Tuning a minibinder against a bacterial acyl-CoA thioesterase

The starting design, a 76-residue minibinder, sat with its first strand paired to a strand of the target, a bacterial acyl-CoA thioesterase, and its helix resting against a target helix. All structures and binding effects described here were computed, not measured.

Target sequence: MLIHKTKVQVLFGDTDPYGVVYFVAYFRYFHQGIEEFLRHIGISPKTFFRNREEKFGMPKVAADCRFFMPAFYGDLLEMHTSIKEVKEKAIVFQFQFYRPPETRLAAEGSVTFVAIDHAWNAIPLPKIIAEKIEGL

Starting binder: QPLVELARIKISRDKIEIDIPPGAPFPRPPDERMARELFRELMELIYDDDDDDDDDDYDLDVERTGNTTVLTRRPR

The two are predicted to dock like this:
């Protein structure tokens, strides 16, 4: 299983008045992890989300996050991005967050993408994506 | 030491579910104003609702049952 590790610097704007990271910020971190993961496996993010030449899109259709520890302004988080599941028409990315030197999981979540055509019909994963993922 | 879930959020096209047990040291449950801001931010971030996004064209229902808050968008 390929795991891509991203260092996430918690910024002031990511936090509430008590310095605790808003859960909205985690979904921005997820997107960063997805883009880095895609680049690592040789897929340009902009051609993944919308590919005009191959006539497909990959919109997000669901996301979730579970939290086990708060994170704070100034923390340097370690996010692990991997593929949880590949379905005929969908890909599920998963994420784990750590607050070093703490070794216990601070948060985990997922984001689900569905492949679509120009008419917004769900389609099987395009071959140019499926081949890159199958080799992982 | 076992993990204790302090909060959970689940997001789909028209619904956000938030579970925060009492006493959890995690961000306070939103009041209605914050709930609308949260919904808008997450829907824009996840679903890229940017083309003439007309937040005034829907009703946002906020339901609380125990530890769960559910935000549901309904078109007018």
């Amino acid at each position: 299983m390929l795991i891509h590790k991203t260092k996430v610097q918690v910024l002031f704007g990511d936090t509430d008045p008590y310095g605790v990271v808003y859960f909205v910020a985690y979904f921005r971190y997820f997107h960063q992890g997805i883009e880095e993961f895609l680049r690592h496996i040789g897929i340009s993010p902009k051609t993944f989300f919308r590919n005009r030449e191959e006539k497909f899109g990959m919109p997000k259709v669901a996301a979730d996050c579970r939290f086990f520890m708060p994170a704070f302004y100034g923390d340097l988080l370690e996010m692990h991005t991997s593929i949880k599941e590949v379905k005929e028409k969908a890909i599920v990315f998963q994420f784990q967050f750590y607050r070093p030197p703490e070794t216990r999981l601070a948060a985990e979540g997922s984001v689900t993408f569905v492949a679509i055509d120009h008419a917004w019909n769900a389609i099987p994963l395009p071959k140019i994506i499926a081949e890159k993922i199958e080799g992982l | 030491q076992p993990l204790v879930e302090l909060a959970r959020i689940k997001i789909s096209r028209d619904k956000i579910e938030i579970d925060i047990p009492p006493g959890a040291p995690f961000p306070r449950p939103p009041d209605e104003r914050m709930a609308r801001e949260l919904f808008r931010e997450l829907m824009e971030l996840i679903y890229d609702d940017d083309d003439d996004d007309d937040d005034d064209d829907y009703d946002l229902d906020v339901e609380r049952t125990g530890n769960t808050t559910v935000l549901t968008r309904r078109p007018r």

Binder Leu6, Ala7, Ile9 and Ile11 made backbone hydrogen bonds with target Phe67, Cys65 and Ala63. Alongside, binder Leu38, Leu42, Leu45 and Ile46 covered a hydrophobic patch formed by target Phe23, Val24 and Phe27. Each trial mutated the best design so far, the template, and was compared with it.

The first trial was L6W+I9Y. Binder Leu6 had lain against target Phe68 and Met69, and Ile9 among target Phe23, Phe27 and Phe67. The pair was predicted to be harmful. Trp6 reached additional residues, including target Phe23 and Pro70, while Tyr9 lost Phe27. Two large rings may have crowded the site, though neither was tested alone.

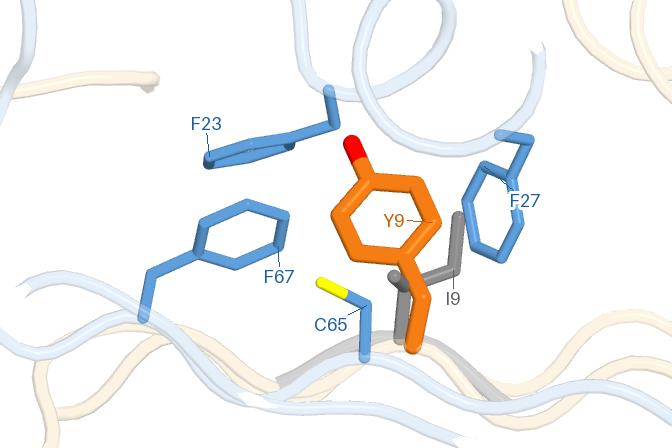
I9Y beside target Phe23, Phe27, Cys65 and Phe67, with the old side chain gray, the new one orange and target residues blue. Dashes in these pictures mark polar contacts in a single prediction; the discussion ignores those that don't recur across predictions.

I9K+F26W changed the same isoleucine together with binder Phe26, which touched target Phe23 and Phe67. It was far inferior by the score, and the binder could no longer be placed reliably. Burying a lysine among phenylalanines is a plausible cause, but the tryptophan may have contributed.

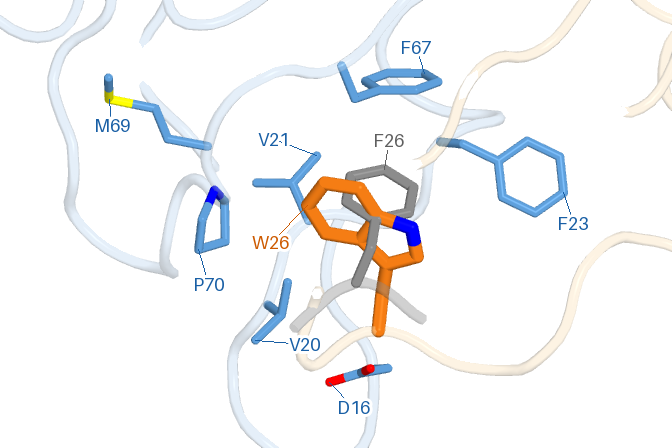
F26W with target Val20, Phe23, Phe67, Pro70 and their neighbors.

R8S removed a binder arginine that leaned against target Arg66, positive charge beside positive charge. The score hardly moved. Ser8 still touched Arg66, so relieving the apparent repulsion seemed to be worth little.

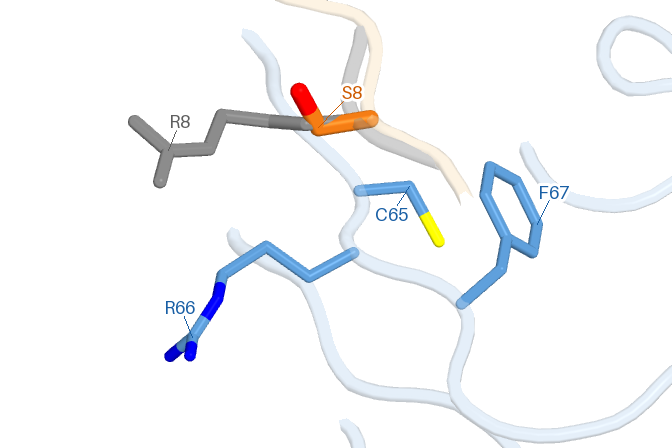
R8S with target Cys65, Arg66 and Phe67.

E41D+I46V shortened two helix residues: Glu41, which touched target Val24, and Ile46, which touched target Phe27 and Lys60. Together they were predicted to be harmless. Asp41 made no lasting contact, whereas Val46 kept both partners and added target Ala63. The glutamate's contact was apparently dispensable.

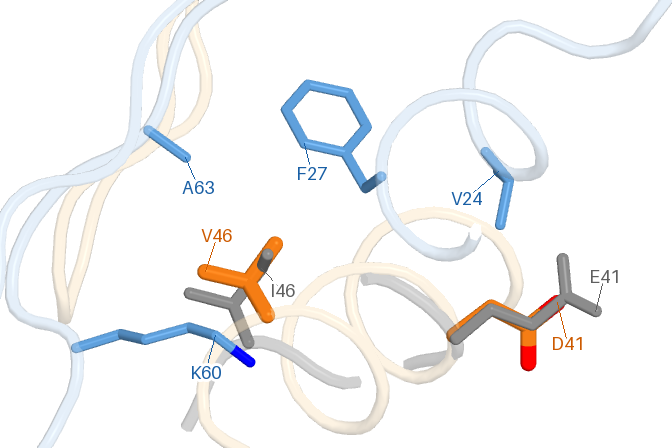
I46V and E41D with target Val24, Phe27, Lys60 and Ala63.

I9R, on its own, replaced the isoleucine nestled among the three target phenylalanines. The prediction was severely harmful, and no dependable binding pose emerged. The likely reason is that this aromatic pocket offers no acidic partner to offset burying a charge, which would fit the lysine variant too.

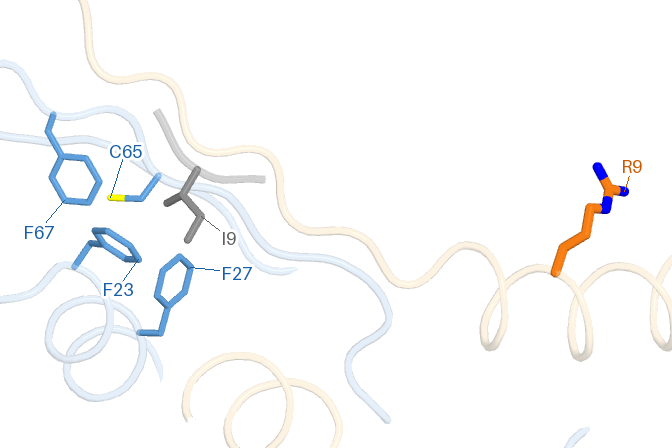
I9R, laid onto the template's pose, with target Phe23, Phe27, Cys65 and Phe67.

In E5L+S12W, binder Glu5 had formed a salt bridge with target Arg66 and touched Phe68, while Ser12 only grazed target Val61. The variant scored about level with the template. Leu5 lay against Arg66 and Phe68, perhaps trading the salt bridge for nonpolar contact, and Trp12 merely brushed target Val61 and Ala62.

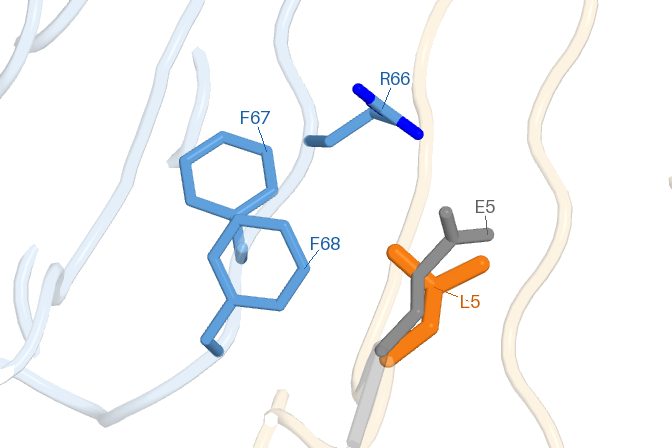
E5L with target Arg66, Phe67 and Phe68.

V4A trimmed a binder loop residue that only skimmed target Phe67 and Phe68. It was predicted to be harmless. Ala4 stayed just as peripheral, and neighboring contacts shuffled, with binder Leu3 exchanging target Leu105 for Met69 and Arg104.

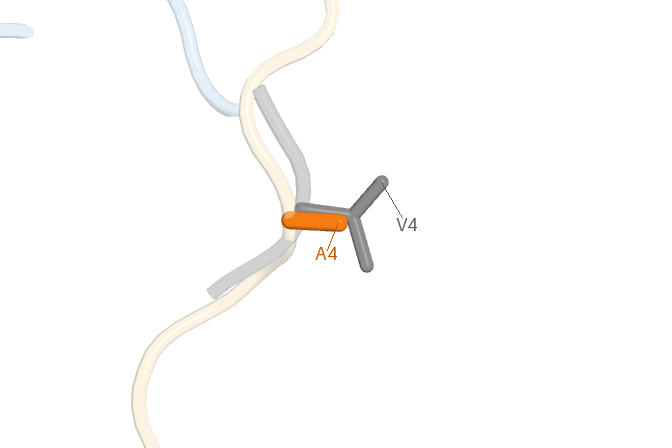
V4A, with no target residue near enough to draw.

R13K altered another binder loop residue, one in marginal contact with target Val61. The score was essentially unchanged. Lys13 kept both the charge and the faint contact, so there was little for the target to distinguish.

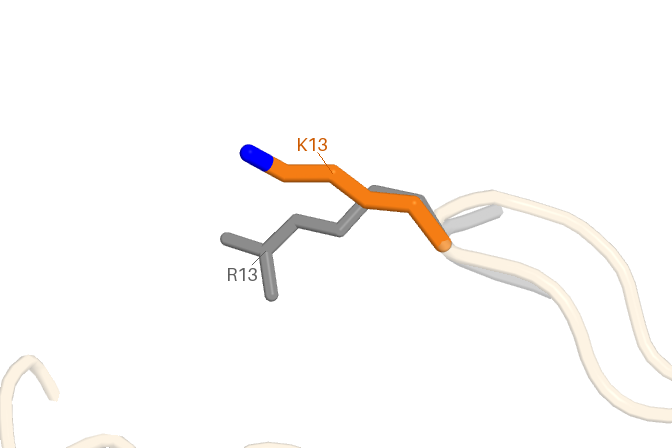
R13K, with no target residue within drawing range.

I9V took one carbon from the side chain facing target Phe23, Phe27 and Phe67. This was predicted to be harmless. Val9 lost Phe67 but held the other two rings and the backbone bond to target Cys65, suggesting that a smaller branched hydrophobe was enough.

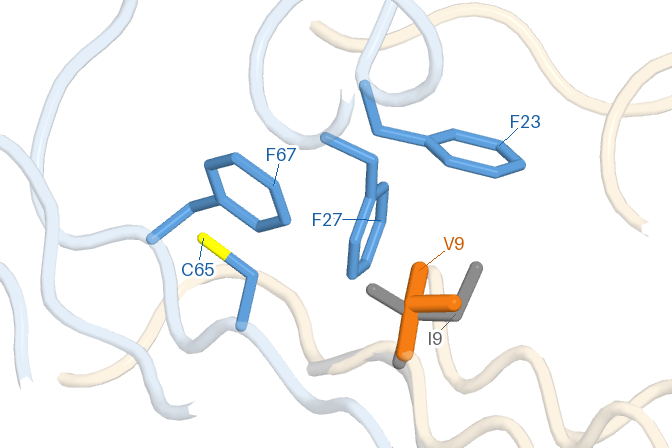
I9V with target Phe23, Phe27, Cys65 and Phe67.

L3I+P25M changed binder Leu3, which rested on target Phe68 and Leu105, and Pro25, at the fringe of target Pro70. The result was inferior by the score. Ile3 kept only Phe68, and Met25 found no stable partner. Losing the proline may have loosened its loop; the missing Leu105 contact is a weaker explanation, since V4A shed it without penalty.

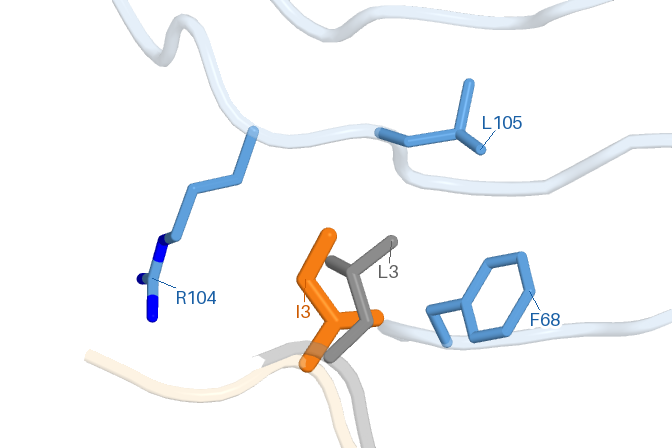
L3I with target Phe68, Arg104 and Leu105.

L6F+I18Q replaced the leucine against target Phe68 and Met69, along with Ile18, a second-strand residue that scarcely reached target Phe23. The pair came out roughly even with the template. Phe6 spread onto target Phe67 and Pro70 and Gln18 remained marginal, but binder Ile9, Ile11 and Leu42 each lost a side-chain contact, possibly cancelling any gain.

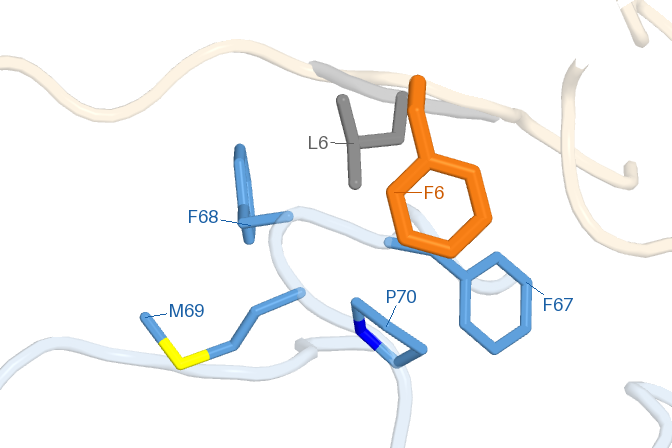
L6F with target Phe67, Phe68, Met69 and Pro70.

S12R, a single mutation, lengthened the serine that grazed target Val61. It was superior by the score and became the template. Arg12 lay along target Ala62 and formed a salt bridge with Asp64, while binder Ile46 picked up target Ala63. Charge pairing probably mattered more than bulk, as tryptophan here had made only glancing contact.

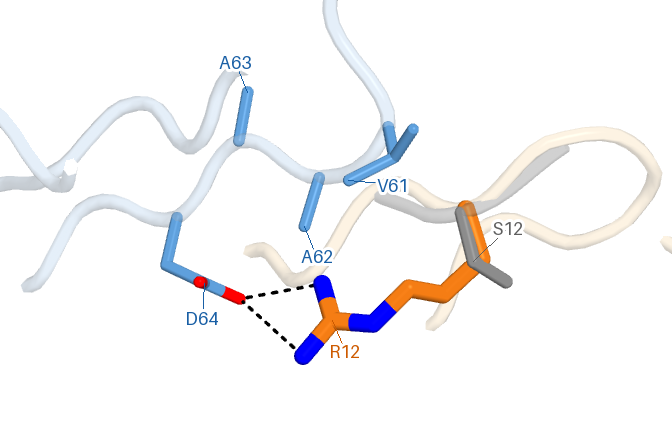
S12R with target Val61, Ala62, Ala63 and Asp64.

On that background, R8I replaced the binder arginine next to target Arg66. The mutation was predicted to be harmful. Ile8 still touched Arg66, but neighboring Ile9 lost target Phe67. Since serine had been tolerated, the cost probably came from the branched hydrophobe rather than the missing charge, though the contacts do not settle why.

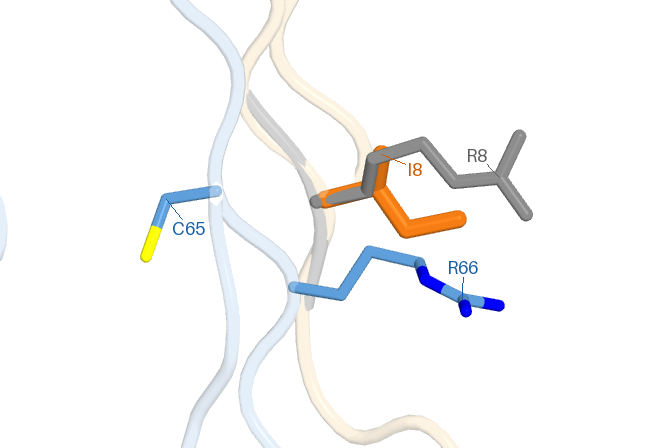
R8I with target Cys65 and Arg66.

E5Y+L38M changed the glutamate paired with target Arg66 and helix residue Leu38, which in this template just brushed target Val24. By the score, the variant was inferior. Tyr5 only skimmed target Phe67 and Phe68, Met38 stayed marginal, and several contacts elsewhere disappeared. Unlike leucine, tyrosine offered little in place of the salt bridge, which may explain part of the decline.

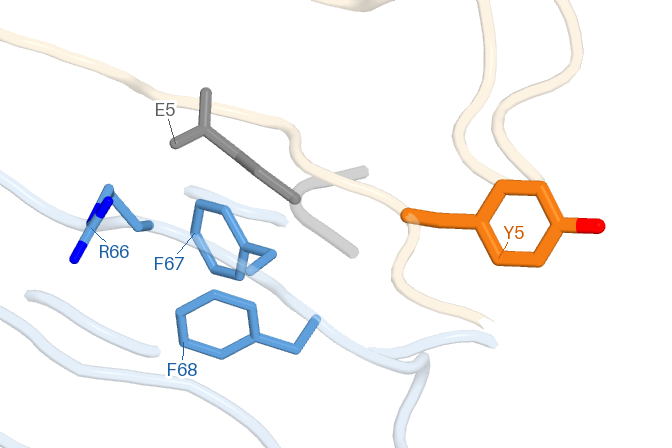
E5Y with target Arg66, Phe67 and Phe68.

P27L+Y47F involved binder Pro27, which touched target Tyr22, and Tyr47, which lay against target Lys60 and Val61 and hydrogen-bonded to the Val61 backbone. The pair was predicted to be helpful, and both mutations joined Arg12 in the template. Leu27 had no consistent target contact, and Phe47 kept the packing without the hydrogen bond. Contacts were lost rather than gained, so they do not explain the improvement, and neither mutation can be credited alone.

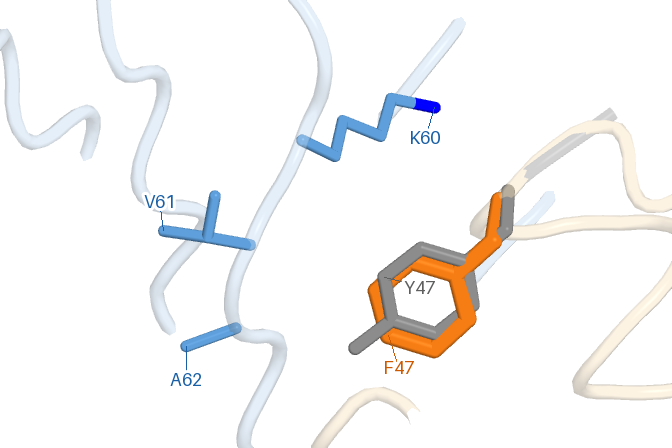
Y47F with target Lys60, Val61 and Ala62.

I9V+I11V shortened Ile9, now touching target Cys65 as well as the three phenylalanines, and Ile11, which met target Phe27 and Ala63. The score stayed about where it was. Both valines kept their backbone bonds and most of the packing, consistent with valine's liking for strands.

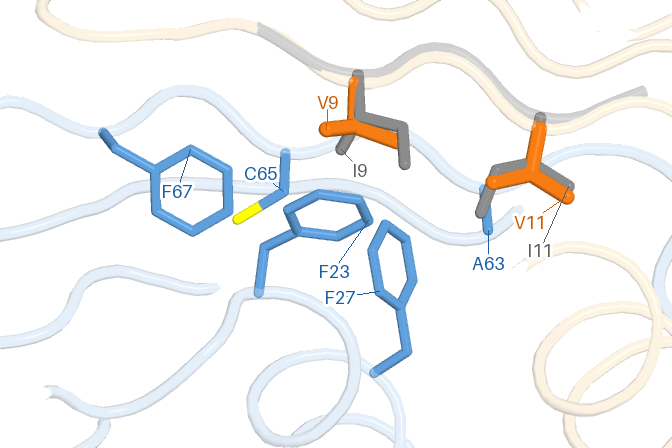
I9V and I11V with target Phe23, Phe27, Ala63, Cys65 and Phe67.

F26Y+L45T changed binder Phe26, by then against target Val20 and Pro70, and Leu45, against target Phe27 and Arg28. The combination was predicted to be harmless. Tyr26 kept both partners, and Thr45 touched target Val24 and Phe27. Binder Arg12 lost its salt bridge, perhaps offset by Arg13 gaining a hydrogen bond to the target Lys60 backbone and contact with Trp120.

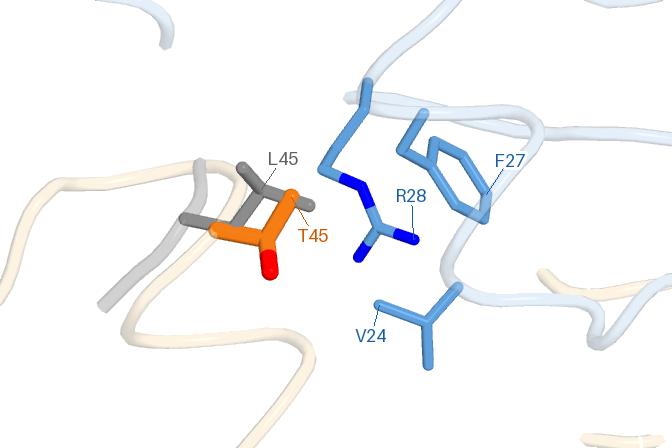
L45T with target Val24, Phe27 and Arg28.

The best design overall carried S12R+P27L+Y47F. It was far superior to the start by the score, with a confidently predicted interface.

Final binder: QPLVELARIKIRRDKIEIDIPPGAPFLRPPDERMARELFRELMELIFDDDDDDDDDDYDLDVERTGNTTVLTRRPR

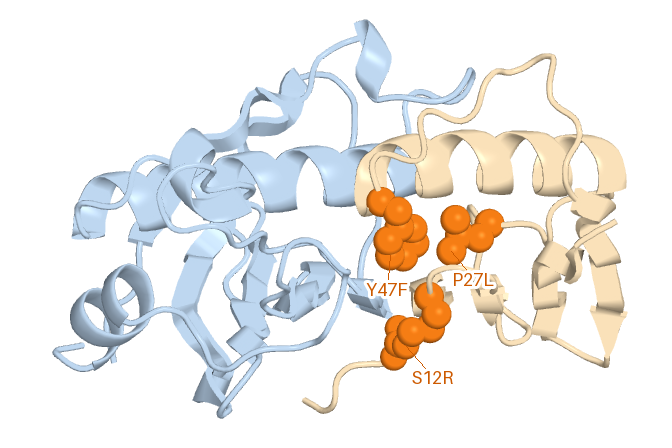
The final complex, target pale blue and binder pale orange, with the side chains changed by S12R+P27L+Y47F as orange spheres.

For this target, the predictions favor a binder strand paired with target Ala63, Cys65 and Phe67, presenting isoleucine or valine at binder positions 9 and 11 to the phenylalanine patch. Beside it they favor a largely nonpolar helix face at 38, 42, 45 and 46, with some room for smaller residues at the last two. Arginine at 12 suited target Asp64, and phenylalanine at 47, accompanied by leucine at 27, suited the end near target Lys60 and Val61. Leucine or phenylalanine at 6, and phenylalanine or tyrosine at 26, were acceptable.

The predictions argue most strongly against a positive charge at binder position 9, and also against isoleucine at 8. L6W+I9Y, L3I+P25M and E5Y+L38M were unfavorable as pairs, with the responsible member unresolved.